Client: The target is a DUF192 domain-containing protein: MSVFRSRPWQRFAAAFLALVLLQVSAAAQTQTEPLTIAARGASHGFAVEVMRDDEARSRGLMFRRTMAADHGMLFDFEKVAPVAMWMKNTYLSLDMLFIRADGTIARIAADTEPQSTRVIPSGEPVLAVLELNAGTAARLGIKAGDRVQHPLFKPR

The starting minibinder is: QILWQTNLSSFVKGILLNFIIDYKEIKRQNGEVTEEALKKLTKEYIEDFKELLPIFEKMQREYDAQ

Co-folded model of the target and the binder:
């Protein structure tokens, strides 16, 4: 029978806790990627967070109180399918741009109502949704049919 | 934020994830989730599920018909 002067489960527990705390630190770091929207006669750049897992996509911009005018959130659904969005727990009013796999905007739901539980459908199968501050699409002249440029999309 | 994609599994998972996110936020704000807060949150999500299910089924039927 081996008797340890230090308890091995305490060292395992400490290592596990350190690993959990490291994961929390990494998750707290906000990372953005460049994204460009080619609208009539202009090109508009944004810094976007990209949501690539189910929890991240479900949370989205919930509980956020501000977002910079040149920032947004890109929801990567990983496959082309109809999607349904809503504004539950979402304090910011947003423009939702529904984007096809080739990067063209299929539909814009502008000026979404904060905290609404009304369903906002894509209307057709899409690969992604881009959320911007409400009024951005109108101010910049961004419309359905315009092209979003980001590595996620494969233009033809 | 996302509710669902294309199937019942995604719809159910979406509702459950939203409940969990709400629960965690209540706990973060208040330090705990009281029995009363849990009952209220549960009732809210049951009502959401009842209202959303026929909308989901309609979207699914329309997609399947394409």
């Amino acid at each position: 029978m081996s008797v340890f002067r230090s308890r091995p489960w305490q060292r395992f527990a400490a290592a596990f806790l350190a690993l959990v705390l490291l994961q929390v630190s990494a998750a707290a770091q906000t990372q953005t990627e460049p994204l460009t929207i080619a609208a009539r006669g202009a090109s508009h750049g944004f810094a976007v967070e990209v949501m690539r897992d189910d929890e991240a996509r479900s949370r989205g911009l919930m509980f956020r109180r501000t977002m910079a005018a040149d920032h947004g959130m890109l929801f990567d659904f990983e496959k082309v399918a109809p999607v349904a969005m809503w504004m539950k727990n979402t304090y910011l009013s947003l423009d939702m741009l529904f984007i096809r796999a080739d990067g063209t905007i299929a539909r814009i739901a502008a000026d979404t109502e904060p905290q609404s539980t009304r369903v906002i459908p894509s209307g057709e199968p899409v690969l992604a949704v881009l959320e911007l501050n409400a009024g951005t699409a109108a101010r910049l002249g961004i419309k359905a049919g315009d092209r979003v440029q980001h590595p996620l999309f494969k233009p033809r | 934020q996302i509710l669902w994609q294309t199937n019942l599994s995604s719809f159910v998972k979406g509702i459950l994830l939203n409940f969990i996110i709400d629960y965690k936020e209540i706990k973060r704000q208040n330090g705990e989730v009281t029995e009363e807060a849990l009952k209220k949150l549960t009732k809210e999500y049951i009502e959401d599920f009842k209202e959303l299910l026929p909308i989901f089924e309609k979207m699914q039927r329309e997609y399947d018909a394409q």

What does the site look like?

Consultant: The structures and the effects of every mutation are computed predictions, not measurements. The binder's opening strand pairs its backbone with target Arg57, Ala84 and Trp86, while binder Gln1 hydrogen-bonds to target Glu131 and the Leu61 backbone. The binder's first helix lies along target Asp54, Ser58, Arg59 and Phe63. Its second covers target Trp86 and Val119 and forms salt bridges with target Lys88.

Client: What happens to binding if we go with p.Gln1Ile and p.Leu17Lys in the binder?

Consultant: It is predicted to get far weaker, so the starting design remains the current lead. Ile1 loses glutamine's hydrogen bonds to target Leu61, Trp86 and Glu131. In the first helix, Lys17 still touches target Asp54, but binder Lys13 loses its salt bridge there. Either mutation could be responsible.

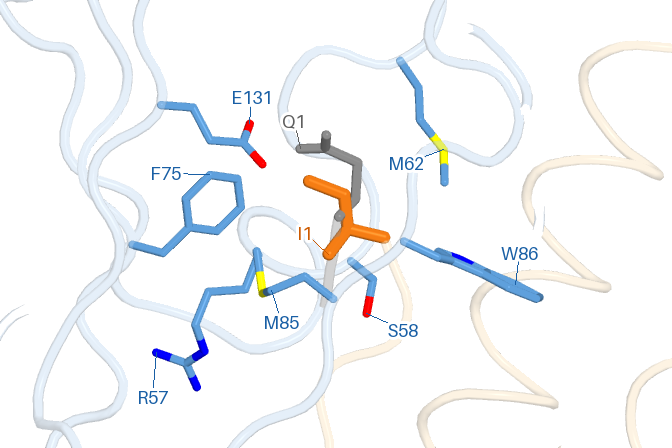
Binder p.Gln1Ile, with the old side chain gray, the new one orange, and target residues including Met62, Trp86 and Glu131 blue. Here and below, any dashes link polar atoms that lie close in one sampled model; a bond that most other predictions lack is treated as absent in the text.

Client: Verdict on p.Asp22Asn?

Consultant: Neutral in the prediction, and not carried forward. This first-helix residue hydrogen-bonds to target Asn89 as either acid or amide, which suggests that its charge is dispensable.

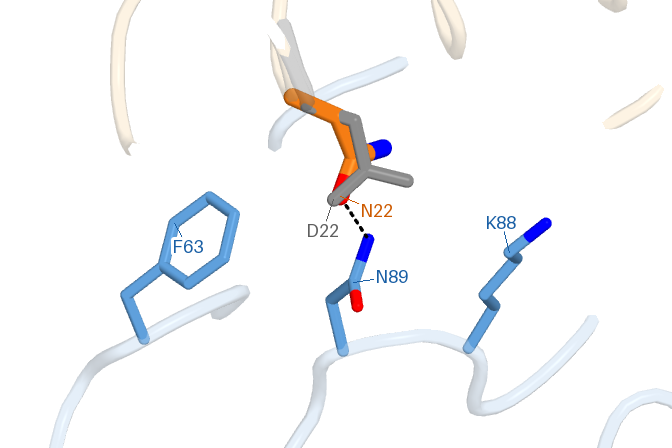
Binder p.Asp22Asn beside target Phe63, Lys88 and Asn89.

Client: Could p.Gln1Met weaken the interaction with the target?

Consultant: Unlikely; predicted binding stays similar, and the lead keeps Gln1. Methionine gives up the hydrogen bond to target Leu61, but rests against target Leu61, Met62 and Thr90 while its backbone bonds to target Trp86 and Glu131. A flexible, unbranched side chain seems to fit even without an amide.

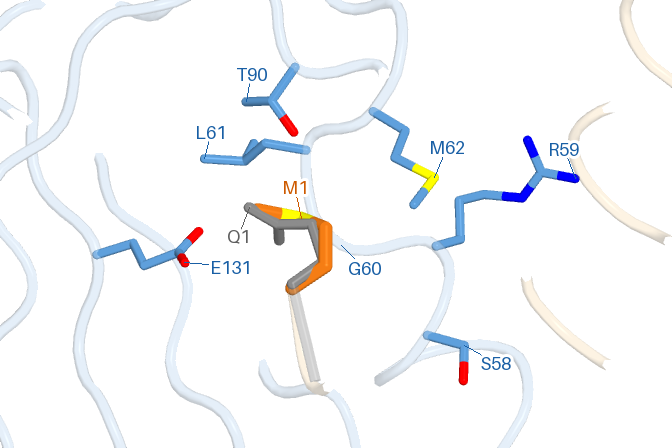
Binder p.Gln1Met among target Leu61, Met62, Thr90 and Glu131.

Client: True or false: p.Ile2Leu with p.Tyr63Lys strengthens binding.

Consultant: False; modelled binding is essentially unchanged, and neither is kept. In the strand, Leu2 retains target Arg57, Phe77 and Met85 but lets go of Ser58 and Val83. In the second helix, Lys63 loses tyrosine's contacts with target Pro82 and Pro125. Those contacts appear to be expendable.

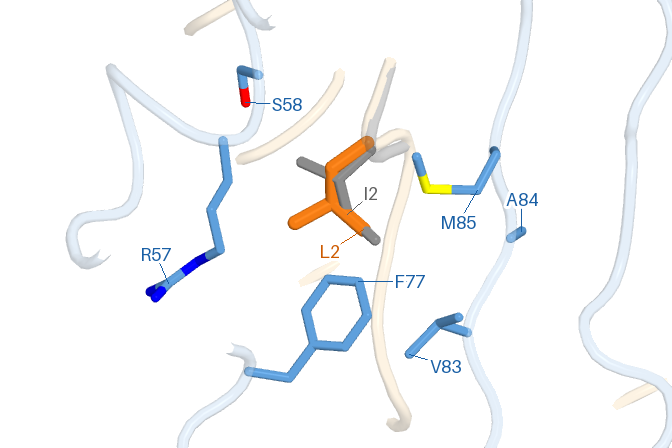
Binder p.Ile2Leu with target Arg57, Phe77, Val83 and Met85.

Client: Is complex formation favoured or disfavoured by p.Leu3Met with p.Ile21Leu?

Consultant: Neither, by the prediction, so the lead stands. Met3 extends the strand's contacts to target Met85 and Val119, and Leu21 in the first helix trades target Phe63 for Met62. Binder Gln1 swaps its hydrogen bond to target Leu61 for one to Thr90. These look like roughly even exchanges.

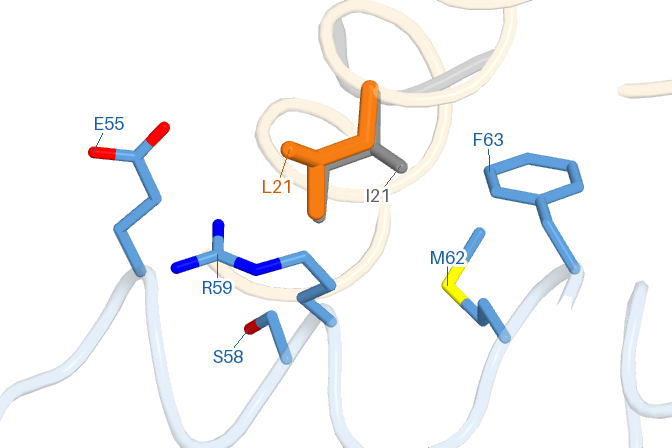
Binder p.Ile21Leu near target Ser58, Arg59, Met62 and Phe63.

Client: What happens to binding with p.Leu17Phe?

Consultant: Nothing really; it is computed to stay about the same, and Leu17 stays. The ring keeps target Asp54 and reaches Glu55, which also forms a salt bridge with binder Lys24. This acidic patch probably offers little reward for a larger hydrophobic group.

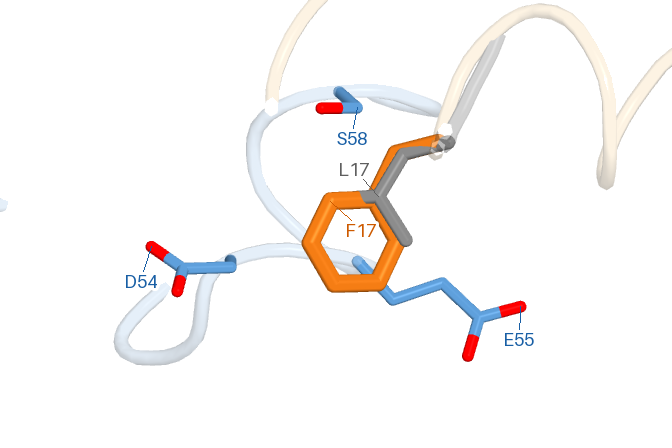
Binder p.Leu17Phe beside target Asp54, Glu55 and Ser58.

Client: Verdict on p.Ile2Ala?

Consultant: Predicted to be neutral, and not adopted. Ala2 no longer reaches target Ser58, Val83 or Met85, yet still touches Phe77 and keeps the backbone bond to Arg57. Backbone pairing may matter more here than side-chain bulk.

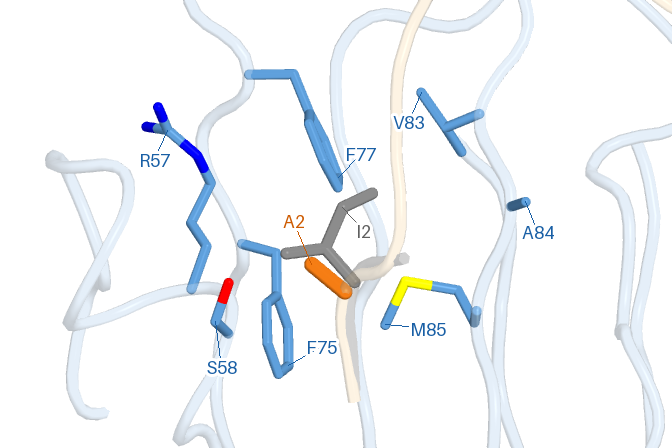
Binder p.Ile2Ala with target Arg57, Phe77, Val83 and Met85.

Client: Could p.Leu3Phe weaken the interaction?

Consultant: Yes, it is predicted to, so the lead keeps Leu3. Phe3 retains target Ala84 and Trp86 and adds Val119, while binder Asp48 loses touch with target Trp86. The contacts don't clearly explain the decline, though a rigid ring may fit less easily than leucine or methionine.

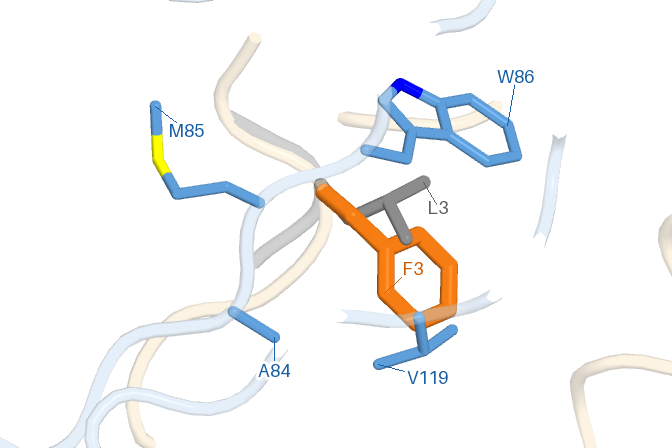
Binder p.Leu3Phe near target Ala84, Met85, Trp86 and Val119.

Client: True or false: p.Trp4His with p.Leu52Met strengthens binding.

Consultant: False; predicted binding gets weaker, and both are dropped. His4 loses the backbone bond to target Ala84 and only grazes Phe77, Pro82 and Val83. In the second helix, Met52 keeps target Trp86 and adds Thr117 and Val119. Loosened strand pairing is a plausible cause, but this round doesn't separate the mutations.

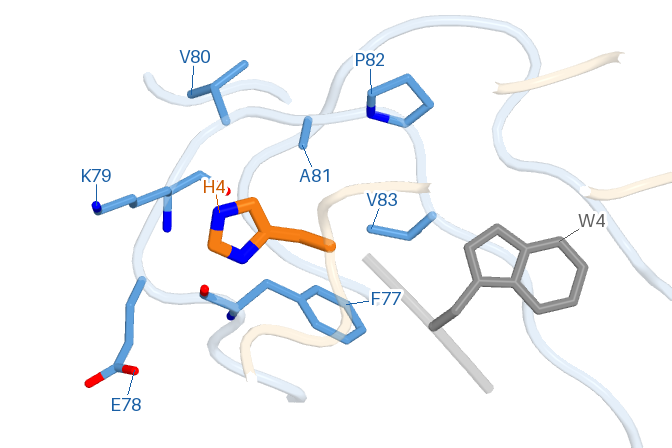
Binder p.Trp4His near target Phe77, Pro82 and Val83, with the old binder overlaid on the new pose.

Client: Is complex formation favoured or disfavoured by p.Ile2Leu with p.Gly14Ser?

Consultant: Favoured in the prediction, and this becomes the current lead. Leu2 again keeps target Arg57, Phe77 and Met85, and binder Trp4 shifts from target Val119 to Pro82 and Val83. Ser14 just brushes target Ser58, where glycine had no lasting contact. The contacts offer no clear explanation. Replacing a flexible glycine might steady the first helix, but neither mutation is tested alone.

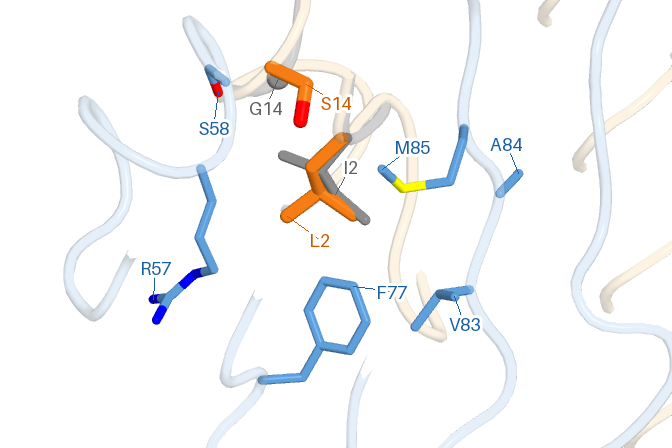
Binder p.Ile2Leu and p.Gly14Ser with target Arg57, Ser58, Phe77 and Met85.

Client: What happens if we go with p.Leu3Gln and p.Leu17Phe?

Consultant: Binding is expected to get far weaker, so neither is kept. Gln3 abandons target Met85, Trp86 and the Ala84 backbone, hydrogen-bonding instead to target Asp54, Arg57 and Ser58. Binder Gln1 shifts too, while Phe17 adds target Glu55. Since p.Leu17Phe alone is neutral in the starting design, the likelier cause is a polar residue at position 3 pulling the strand out of place.

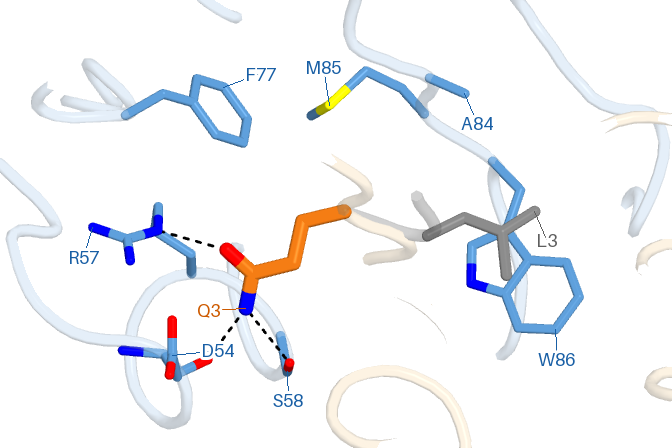
Binder p.Leu3Gln with target Asp54, Arg57, Ser58, Ala84 and Trp86.

Client: Verdict on p.Gln1Met with p.Leu2Ile?

Consultant: Neutral, as modelled, so the lead keeps Gln1 and Leu2. Met1 again trades the hydrogen bond to target Leu61 for broader packing, and Ile2 regains target Ser58 and Val83. That isoleucine can return without apparent cost hints that Ser14 contributes to the lead's advantage.

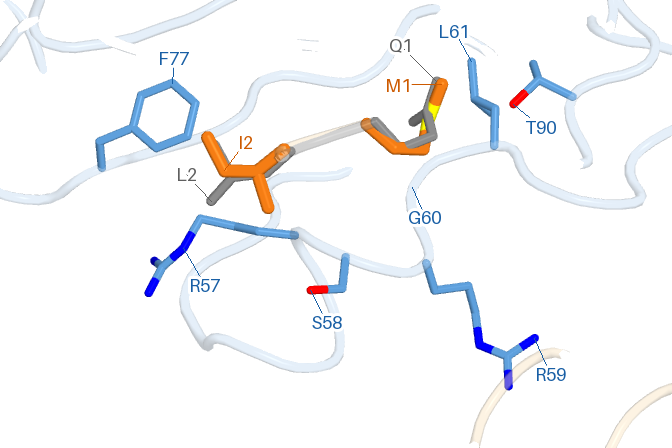
Binder p.Gln1Met and p.Leu2Ile among target Arg57, Leu61, Phe77 and Thr90.

Client: Could p.Asn18Ala weaken the interaction?

Consultant: Unlikely; it is predicted to strengthen it, and it joins the current lead. Asn18 in the first helix lies against target Trp86, whereas alanine only skims Trp86 and Met62. Binder Ile15 now reaches that tryptophan, and binder Tyr45 hydrogen-bonds to target Asn89. A small, helix-friendly residue may let its neighbours settle while removing a polar group from a hydrophobic surface.

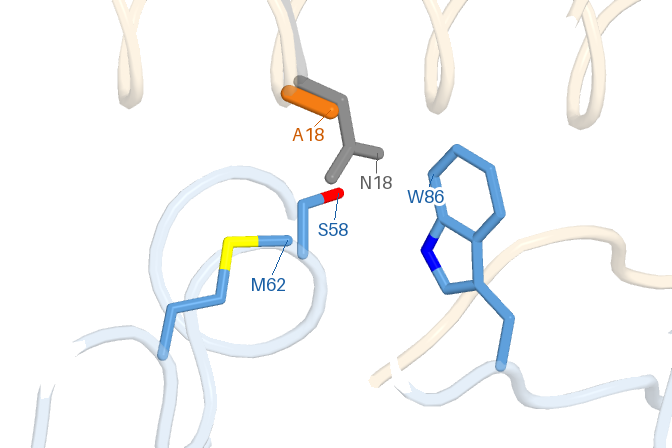
Binder p.Asn18Ala near target Ser58, Met62 and Trp86.

Client: True or false: p.Tyr45Asp strengthens binding.

Consultant: False; computed binding gets far weaker, and Tyr45 stays. From the second helix, tyrosine lies along target Lys88 and hydrogen-bonds to Asn89. Aspartate replaces both contacts with a salt bridge to that lysine. Binder Glu44 and Asp48 already supply negative charge nearby, so another acid probably cannot make up for the ring's packing and reach.

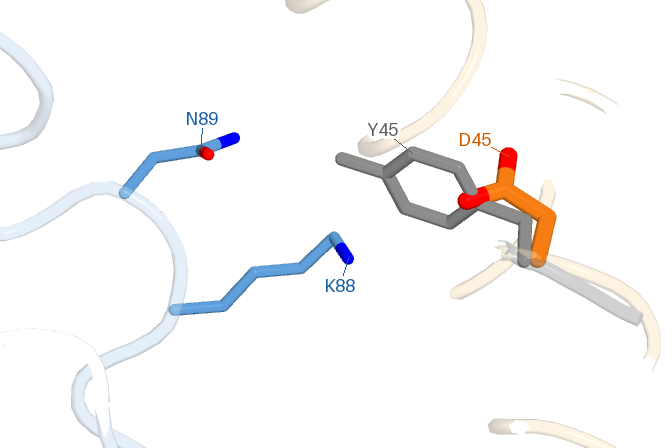
Binder p.Tyr45Asp beside target Lys88 and Asn89.

Client: Is complex formation favoured or disfavoured by p.Thr6Gly with p.Phe56Ile?

Consultant: Favoured, according to the prediction, and both enter the current lead. Gly6, in the loop after the strand, keeps the backbone bond to target Pro82. In the second helix, Ile56 leaves target Ala84 but holds Val119, which binder Met59 now also touches. A freer loop or a less bulky helix face could help; the credit can't be assigned.

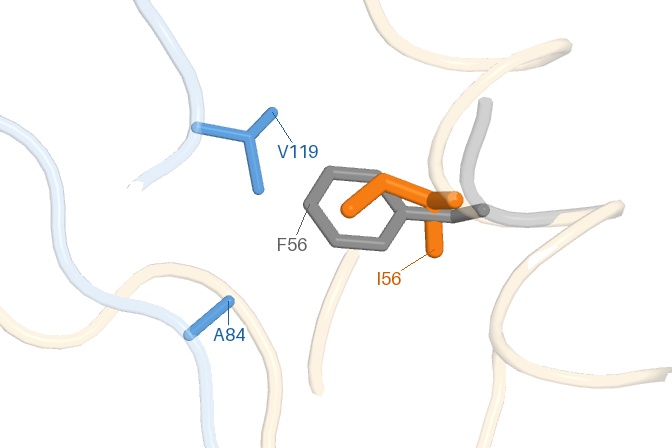
Binder p.Phe56Ile with target Ala84 and Val119.

Client: What happens to binding with p.Trp4Tyr and p.Leu52Ser?

Consultant: Little changes in the prediction, and the lead stands. Tyr4 preserves tryptophan's contacts with target Pro82, Val83 and Ala84, including the backbone bond missing in the His4 variant. Ser52 loses target Trp86, but binder Asp48 comes against target Trp86 and Thr117, perhaps compensating.

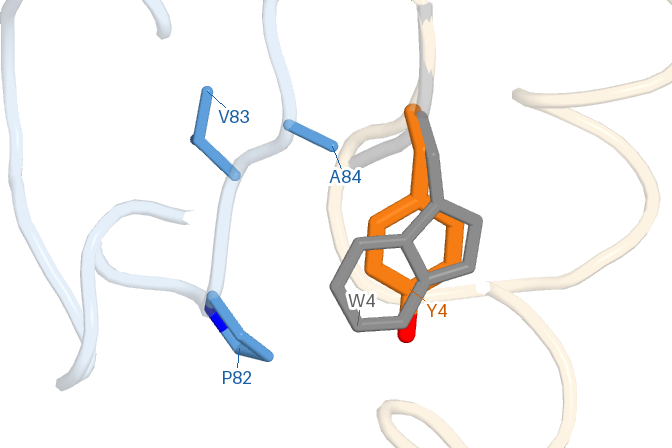
Binder p.Trp4Tyr beside target Pro82, Val83 and Ala84.

Client: Verdict on p.Gln1Trp with p.Glu25Leu?

Consultant: Strongly detrimental to predicted binding, so both are dropped. Trp1 reaches target Phe75 and Lys88 but loses the hydrogen bonds to Leu61 and Thr90, and binder Leu2 slips from target Met85 to Val83. In the first helix, Leu25 touches target Phe63 as glutamate does. An oversized ring at position 1 is a reasonable suspect, although it isn't isolated.

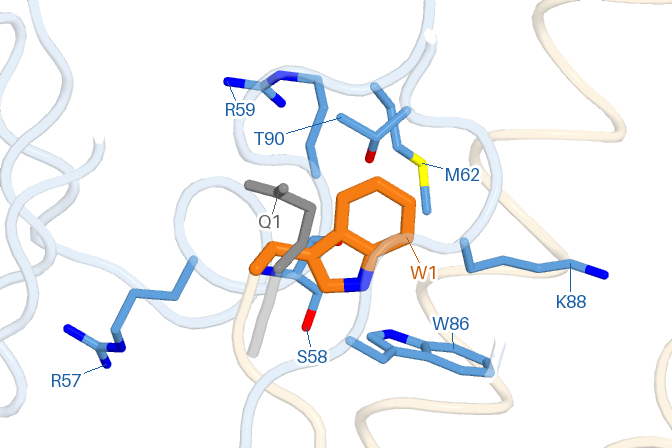
Binder p.Gln1Trp among target Met62, Trp86, Lys88 and Thr90.

Client: Could p.Glu25Met with p.Leu52Arg weaken the interaction?

Consultant: Unlikely; it is expected to stay similar, and neither is adopted. Met25 keeps target Phe63. Arg52 keeps target Trp86, reaches Val119 and hydrogen-bonds to Thr117, without evident benefit. Tolerance of a nonpolar residue at position 25 adds to the suspicion of Trp1 in the previous round.

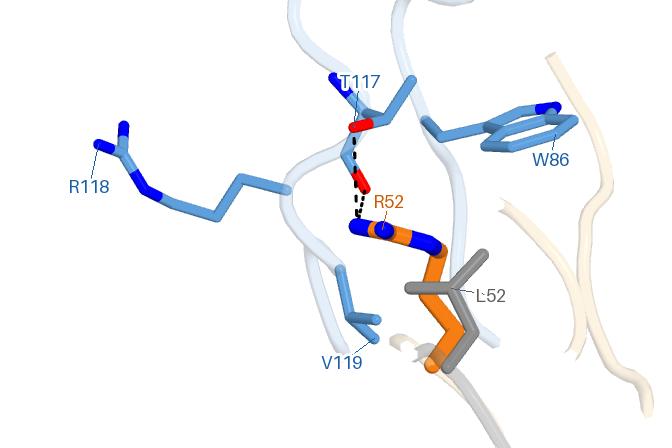
Binder p.Leu52Arg near target Trp86, Thr117 and Val119, with the old binder overlaid on the new pose.

Client: True or false: p.Gln1Met strengthens binding in the current lead.

Consultant: False; predicted binding is essentially unchanged, and Gln1 stays. Methionine's backbone bonds to target Trp86 and Glu131, and its wider packing apparently offsets the lost hydrogen bonds to target Leu61 and Thr90.

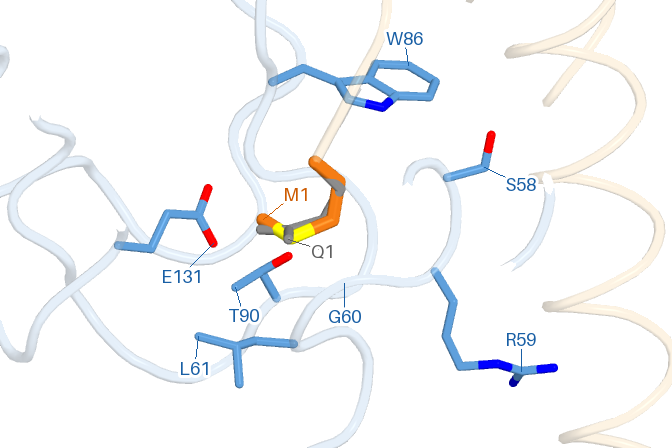
Binder p.Gln1Met with target Leu61, Trp86, Thr90 and Glu131.

Client: Which design comes out best overall?

Consultant: The one carrying p.Ile2Leu, p.Thr6Gly, p.Gly14Ser, p.Asn18Ala and p.Phe56Ile. It ranks far above the start in the predictions, with a confidently modelled interface: QLLWQGNLSSFVKSILLAFIIDYKEIKRQNGEVTEEALKKLTKEYIEDFKELLPIIEKMQREYDAQ

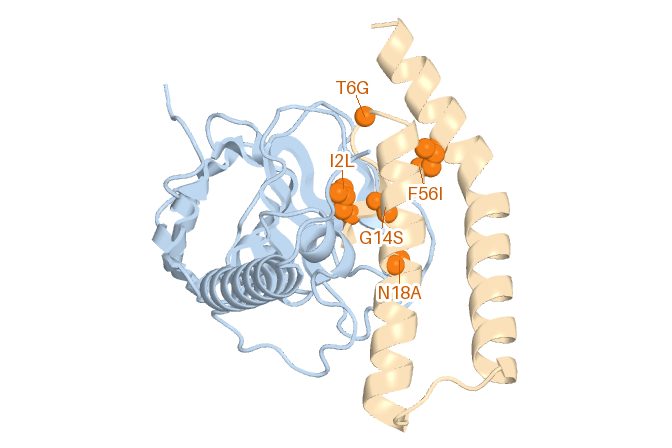
The final complex, with the target pale blue, the binder pale orange and side chains that differ from the start as orange spheres.

Client: So what does this target want from a binder?

Consultant: The predictions favour an opening strand and loop whose backbone pairs with target Arg57, Pro82, Ala84 and Trp86. Binder position 1 suits a slender, flexible glutamine or methionine. Position 2 accepts leucine, isoleucine or alanine. Position 3 suits leucine or methionine against target Trp86, and position 4 a tryptophan or tyrosine that preserves the pairing.

In the binder's helices, they favour a small alanine at 18 beside target Trp86, and tyrosine at 45 against target Lys88 and Asn89. Ser14, Ile56 and the loop's Gly6 belong to favoured pairs, so their individual worth is uncertain. Binder positions 22, 25 and 52 appear more permissive.

They argue against phenylalanine or glutamine at 3 and aspartate at 45. Isoleucine or tryptophan at 1 and histidine at 4 also look risky, though that evidence comes from paired mutations. Extra contacts alone often bring no predicted gain, so keeping the strand seated appears to come first.